Target, a bacterial DUF4440 domain-containing protein: MTPDAEFTAFLDQRRRVAQAYVNGDAGPLGEIAAQANPATFFPPNGGREQGAGHVTAVNARGARSFASGSETTLEILHSDASGDLGYWTGLQHASVRLAGQDTLVEMHLRITEIFRREDGAWKMIHRHADPLAEPGAAQK

Starting binder, a nanobody (VHH): QLQLVESGGGLVQAGGSMRLSCAASGSISDKGMGWHRQAPGKQRELVAAIYDEDPYYDDSVKGRFTISRDNTKNTVYLQMNSLKVEDTAVYYCARDTGGYFYGQYWGQGTQVTVSS

Co-folded model of the target and the binder:
Amino acid sequence: MTPDAEFTAFLDQRRRVAQAYVNGDAGPLGEIAAQANPATFFPPNGGREQGAGHVTAVNARGARSFASGSETTLEILHSDASGDLGYWTGLQHASVRLAGQDTLVEMHLRITEIFRREDGAWKMIHRHADPLAEPGAAQK
Amino acid sequence: QLQLVESGGGLVQAGGSMRLSCAASGSISDKGMGWHRQAPGKQRELVAAIYDEDPYYDDSVKGRFTISRDNTKNTVYLQMNSLKVEDTAVYYCARDTGGYFYGQYWGQGTQVTVSS
């Protein structure tokens, strides 16, 4: 399997990881989280998290905000891999149930994620997520 | 939408203590709740969060601050001990979402000023 085909197959796992996460299960994300620095996460609220252990802890806490009944999809616009580095960029769409609420919240995010091999496995070293602007949000 | 109002700030000398309160307009029992702060010229940063009885703290406050909640009063607290000048900021209460929500409404907060 070529490195690009191997990374494309890994992105199917990344989709399942995202689905688990929005349902409150950070375990699969922890399995693909970088174990060694550098690692960064730019969350949708505009923050900045740095450090492999710290990013993992932030993600574990964040999963607790979600309840079951959520769904998410990753719309990959493009991806590539070379050697031990791979990336994808695109959109993430989600209908999420927050803990303590019965209603679903729609989320639409612009995403870039970077992965590096650690001991033969793809690990996330960077996630940048920010809001996809609403049509007409800046204009009336 | 959950309404949150912060109170309890003021002026305190370094080494002192202060307790902040956050009154919610509705139930917080099944929600993660948190305290953030913003010092002049700095970005707003998470100070502490709590899910059920499980607290999470920024390293800069660990061991000095305690977050707690009283679900029967729909209130979240931040007990701040051993205060430092660096703790001077406006403190905001908010629902915690691990950074996954954008467009969070922030109230006016409560000012904490630590003098040397």

Numbering runs sequentially along each chain and follows no antibody scheme. Nothing here has been assayed: all structures and binding effects are model predictions.

The site combines a target helix carrying Arg61 and Arg64, a nonpolar patch around Phe41, Phe66 and Met107, and loops at residues 43–45 and 98–101. The binder's CDR2 faces the helix, CDR1 meets the 98–101 loop, and CDR3 reaches the patch. Each variant is made from, and compared with, the best design so far, called the parent sequence.

In p.Asp96Glu + p.Gly99Ala, the original aspartate forms a salt bridge with target Arg61, and the glycine shares a backbone hydrogen bond with target Asn45. The variant is predicted to lose much of its affinity. No reliable pose emerges, and neither mutation can be blamed individually.

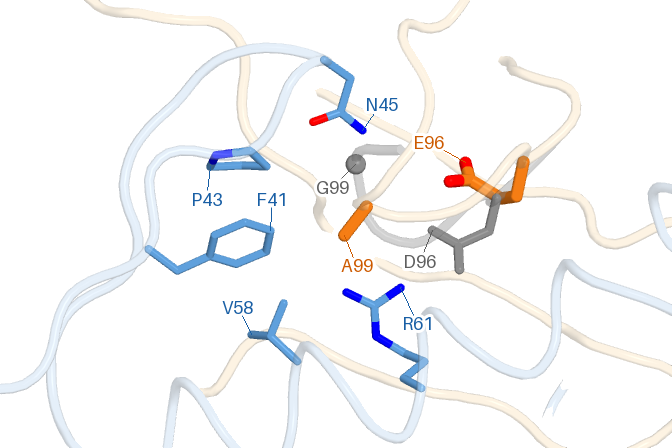
The p.Asp96Glu + p.Gly99Ala mutations, old side chains gray and new ones orange, with target residues including Asn45 and Arg61 in blue. Here and below, any dashes link polar atoms that lie close in one sampled model; the description keeps to bonds found in a majority of the models.

In p.Asp54Glu + p.Arg95Tyr, the aspartate pairs with target Arg64, while the arginine rests on target Leu98 and hydrogen-bonds to Gln101 and the Ala99 backbone. The predicted effect on binding is strongly unfavorable. This variant cannot be placed confidently either; losing the arginine's hydrogen bonds may contribute.

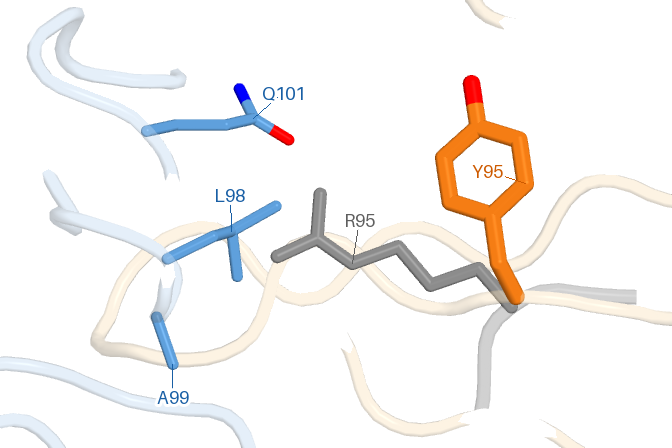
The p.Arg95Tyr mutation, laid onto the earlier design's pose, near target Leu98, Ala99 and Gln101.

The p.Lys31Met mutation replaces a CDR1 lysine that hydrogen-bonds to the backbone of target Gly100. It produces tighter predicted binding. Methionine lies against Gly100 instead, and a neutral side chain may be cheaper to shield from water here. This variant becomes the parent sequence.

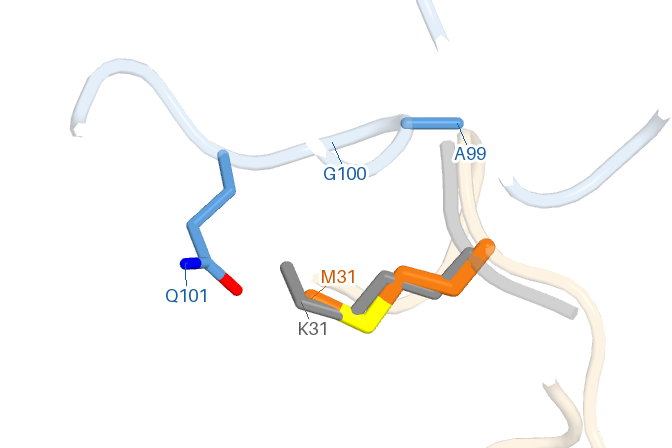
The p.Lys31Met mutation beside target Ala99, Gly100 and Gln101.

With p.Gly99Ala, the residue replaced is a CDR3 glycine that now only grazes target Pro43, Pro44 and Asn45. The binder bearing it is expected to engage the target less tightly. Alanine reaches target Phe41 and Pro43 and hydrogen bonds appear elsewhere, while binder Met31 loses its packing. These contacts do not readily explain the decline.

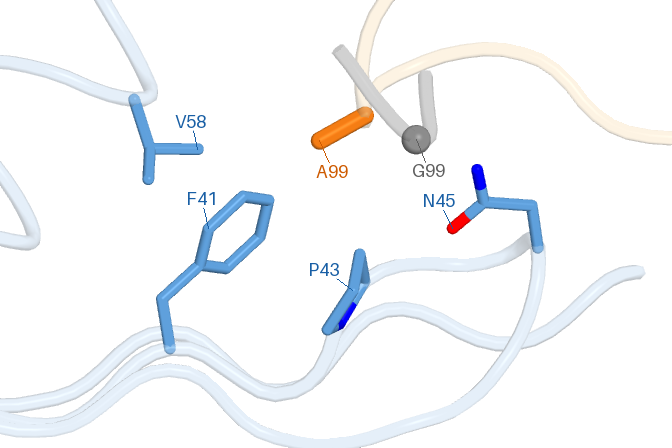
The p.Gly99Ala mutation near target Phe41, Pro43, Asn45 and Val58.

The p.Gly99Ile variant replaces the same lightly engaged glycine and is predicted to lose considerable affinity. Isoleucine contacts target Phe41, Pro43 and Val58, but binder Tyr51 leaves target Arg61 and binder Tyr56 loses its hydrogen bond to target Arg64. The branched side chain may shift how the nanobody sits.

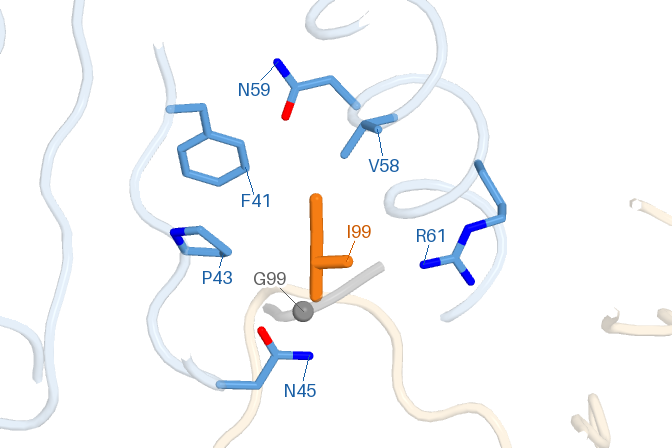
The p.Gly99Ile mutation near target Phe41, Pro43, Val58 and Arg61.

In p.Phe101Gln, the original CDR3 ring lies on target Val105 and Met107. The computed effect on binding is unfavorable. The glutamine only brushes target Asn45 and Leu98, suggesting that these nonpolar strand residues need a hydrophobic partner.

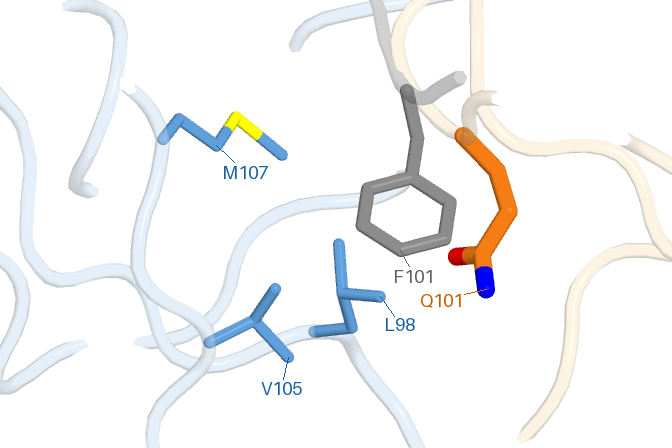
The p.Phe101Gln mutation near target Leu98, Val105 and Met107.

The p.Tyr102Phe mutation removes the hydroxyl from a CDR3 ring touching target Pro44, Met107, Leu109 and Pro131. It produces looser predicted binding. The ring keeps its other partners, but both it and binder Phe101 lose target Met107, so poorer coverage of that methionine may be the cost.

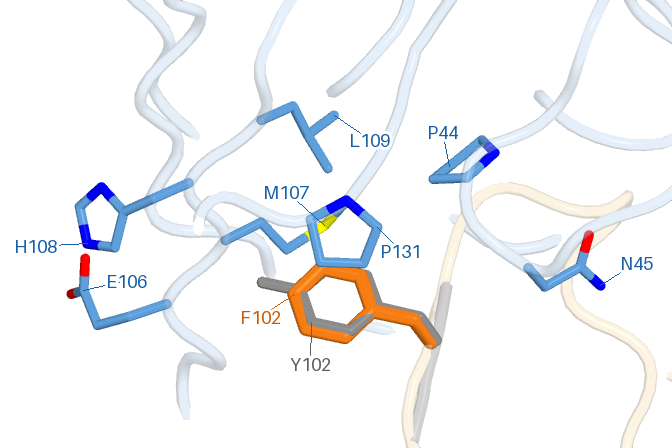
The p.Tyr102Phe mutation near target Pro44, Met107, Leu109 and Pro131.

In p.Asp96Gly + p.Tyr100His, the aspartate pairs with target Arg61, and the tyrosine nestles among target Tyr21, Phe41, Gly62 and Phe66 while hydrogen-bonding to Asn59. This binder is expected to engage the target far less tightly. No dependable pose is found, plausibly because a charge pair and a large aromatic surface are given up together.

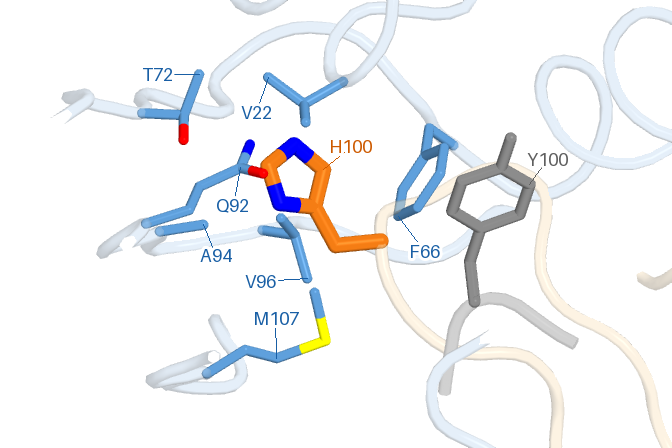
The p.Tyr100His mutation, laid onto the earlier design's pose, near target Phe66, Val96 and Met107.

The p.Tyr51Leu variant replaces a CDR2 ring lying along target Arg61, Arg64 and Ser65. Its affinity is predicted to fall sharply. Leucine retains only Arg64, and binder Tyr56 loses its hydrogen bond to that arginine. The shorter side chain seems to cover the helix poorly.

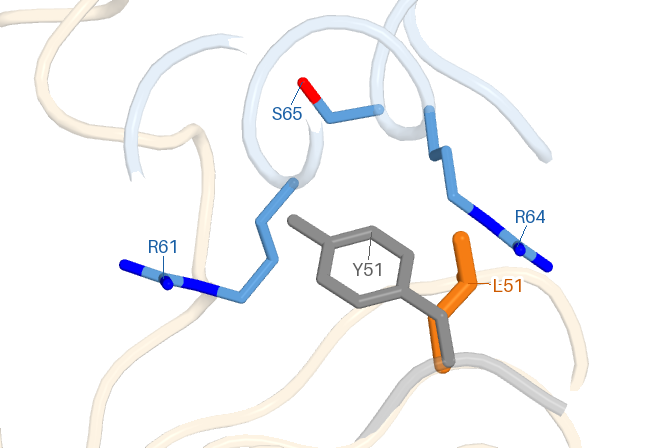
The p.Tyr51Leu mutation beside target Arg61, Arg64 and Ser65.

In p.Gly99Ala + p.Tyr102Pro, the glycine skims the target's 43–45 loop and the tyrosine covers target Pro44, Met107, Leu109 and Pro131. The modelled effect is strongly unfavorable. Alanine meets target Phe41 and Pro43, and proline keeps the tyrosine's partners, but binder Asp52 loses its salt bridge to target Arg64. Reshaping CDR3 may thus disturb CDR2.

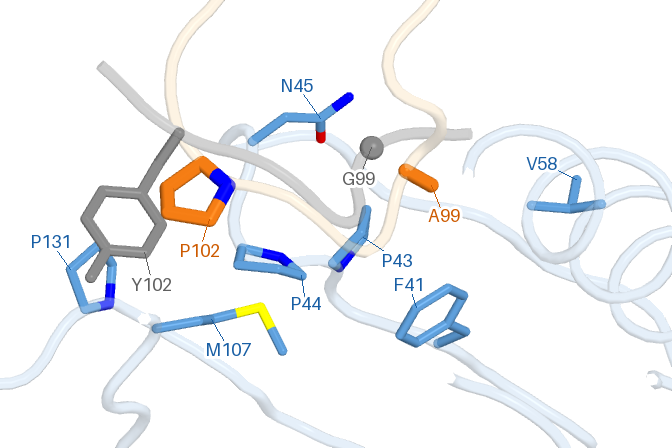
The p.Gly99Ala + p.Tyr102Pro mutations near target Phe41, Pro43, Pro44 and Met107.

The p.Asp96Trp mutation removes the carboxylate paired with target Arg61. It produces far looser predicted binding, with no convincing pose. This single mutation shows that position 96 matters in itself, although lost charge and added bulk are both possible causes.

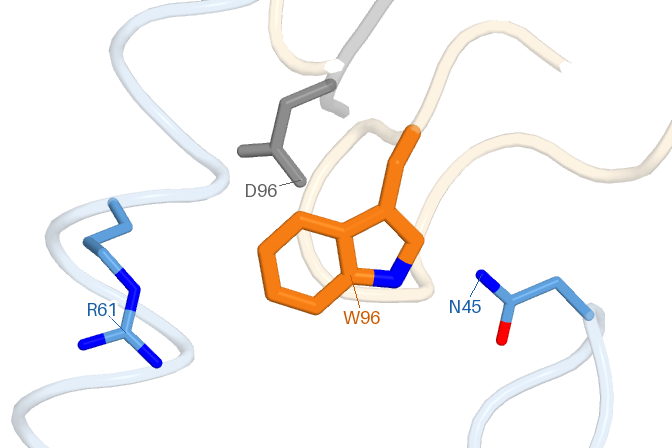
The p.Asp96Trp mutation near target Asn45 and Arg61.

In p.Asp52Gln + p.Tyr102Trp, the aspartate pairs with target Arg64 and the tyrosine covers the target surface around Pro44 and Leu109. This binder is expected to engage the target much less tightly. Tryptophan keeps the tyrosine's contacts, but glutamine finds no lasting partner and binder Tyr51 slips off target Arg61 and Ser65. A poorer fit along the helix is a plausible cause.

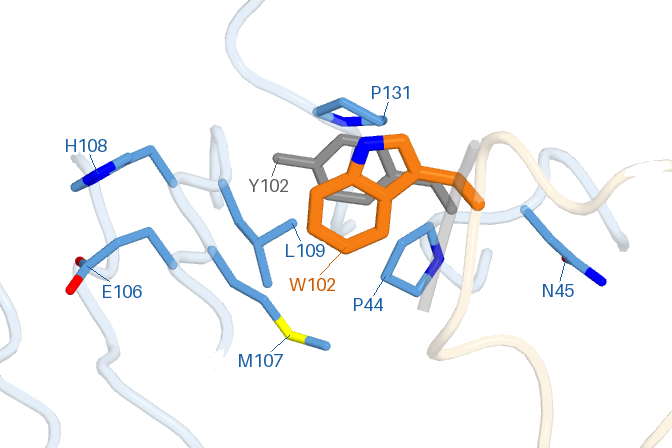
The p.Tyr102Trp mutation near target Pro44, Met107, Leu109 and Pro131.

The p.Tyr51Lys variant replaces the ring spanning target Arg61, Arg64 and Ser65, and is predicted to lose much of its affinity. Lysine touches Arg64 and makes a backbone hydrogen bond with it, but binder Asp52 and Tyr56 lose their polar links to that residue. A positive charge probably sits badly beside the arginines.

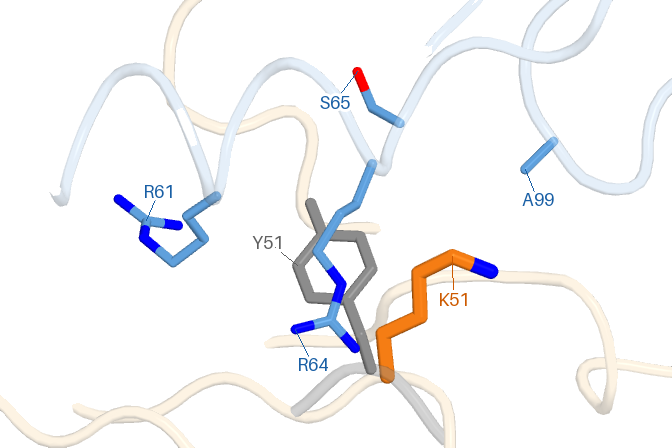
The p.Tyr51Lys mutation near target Arg61, Arg64, Ser65 and Ala99.

In p.Tyr51Phe, the same helix-facing ring loses only its hydroxyl. The computed effect is strongly unfavorable. Like leucine, phenylalanine retains only target Arg64, and binder Tyr56 loses its hydrogen bond. An aromatic ring alone appears insufficient; the hydroxyl may help seat it on this polar surface.

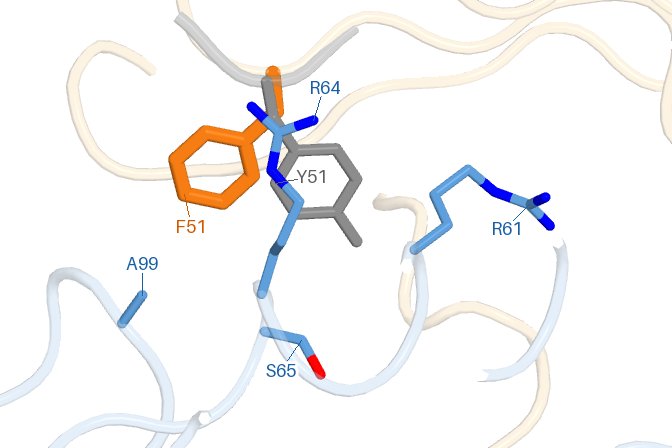
The p.Tyr51Phe mutation near target Arg61, Arg64, Ser65 and Ala99.

The p.Asp96Gly + p.Phe101Leu mutations remove the partner of target Arg61 and the ring on target Val105 and Met107. Together they produce far looser predicted binding, and the pose is unresolved. Every variant lacking binder Asp96 shares this result, which points to its salt bridge without clearing the leucine.

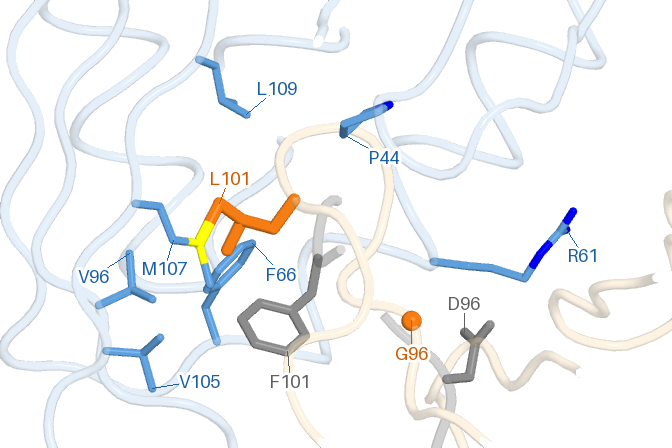
The p.Asp96Gly + p.Phe101Leu mutations near target Arg61, Val105 and Met107.

In p.Gly99Pro + p.Tyr102Lys, the glycine hardly meets the target's 43–45 loop, while the tyrosine rests on target Pro44, Met107, Leu109 and Pro131. This binder is expected to engage the target far more tightly. Proline fits against target Phe41, Pro43, Val58 and Gly62, with a backbone hydrogen bond to Asn45, which the lysine merely brushes. Binder framework residue Leu46 also reaches target Arg61. Proline may stiffen CDR3 while filling a nonpolar hollow, but neither mutation is tested alone, so the credit belongs to the pair. Both enter the parent sequence.

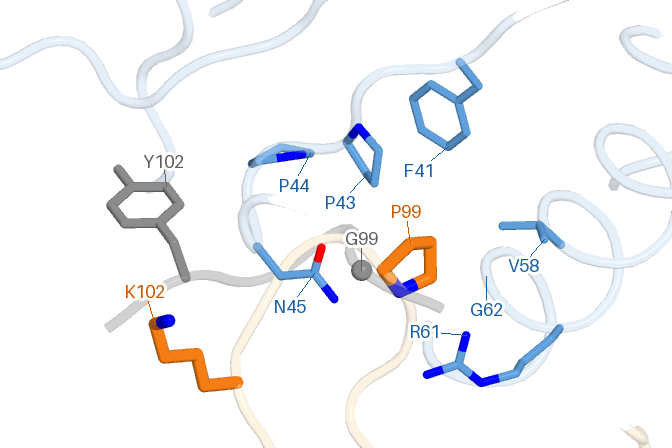
The p.Gly99Pro + p.Tyr102Lys mutations near target Phe41, Pro43, Asn45, Val58 and Gly62.

In p.Met31Gln + p.Asp52Gln, the methionine now only grazes target Ala99 and Gly100, and the aspartate pairs with target Arg64. The variant is predicted to keep roughly the affinity of the parent sequence. Binder Gln31 remains peripheral and Gln52 has no stable contact; new backbone hydrogen bonds between CDR3 and target Asn45 may offset the lost salt bridge. The parent sequence stays unchanged.

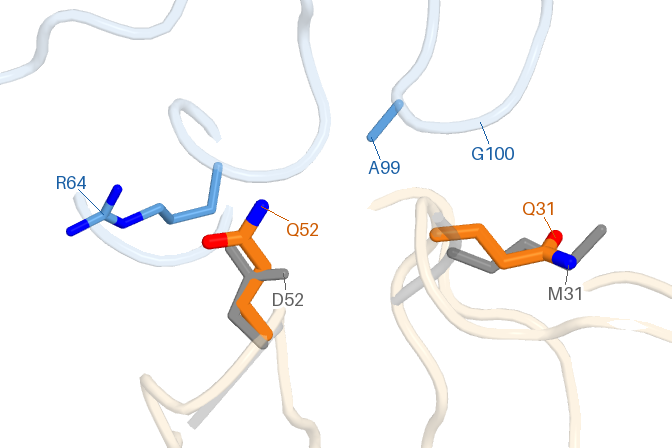
The p.Met31Gln + p.Asp52Gln mutations near target Arg64, Ala99 and Gly100.

The best design overall carries p.Lys31Met + p.Gly99Pro + p.Tyr102Lys. Its interface is modelled with confidence, and it is predicted to bind far better than the starting nanobody.

Final sequence: QLQLVESGGGLVQAGGSMRLSCAASGSISDMGMGWHRQAPGKQRELVAAIYDEDPYYDDSVKGRFTISRDNTKNTVYLQMNSLKVEDTAVYYCARDTGPYFKGQYWGQGTQVTVSS

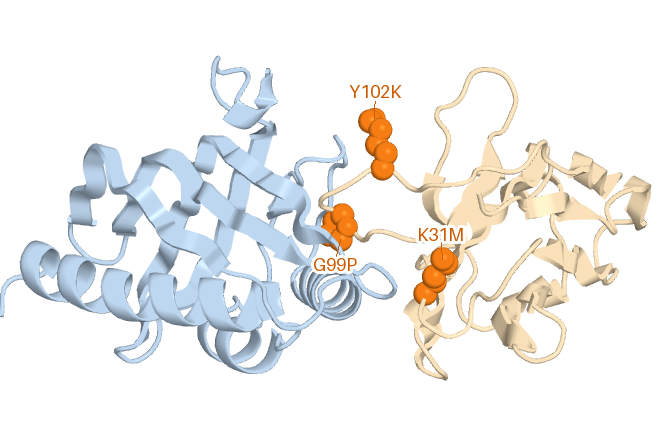
The whole final complex, target pale blue and binder pale orange, with side chains that differ from the start as orange spheres.

The predictions favor a binder that meets the target's arginines with acids and its nonpolar patch with rings. On the helix, that means binder Asp96 opposite target Arg61, and specifically tyrosine at binder position 51, supported by Tyr56. Binder Asp52 and Asp54 pair with target Arg64, although Asp52 appears dispensable in at least one setting. Binder Tyr100 and Phe101 cover the patch, while Arg95 supplies hydrogen bonds to the target's 98–101 loop.

They also favor methionine over lysine at binder position 31, and proline at 99 together with lysine at 102. They argue against alanine or isoleucine at 99, glutamine at 101, phenylalanine at 102, and every replacement tried for Tyr51 or Asp96. Extra local packing does not ensure better predicted binding, so each mutation is best judged across the whole interface.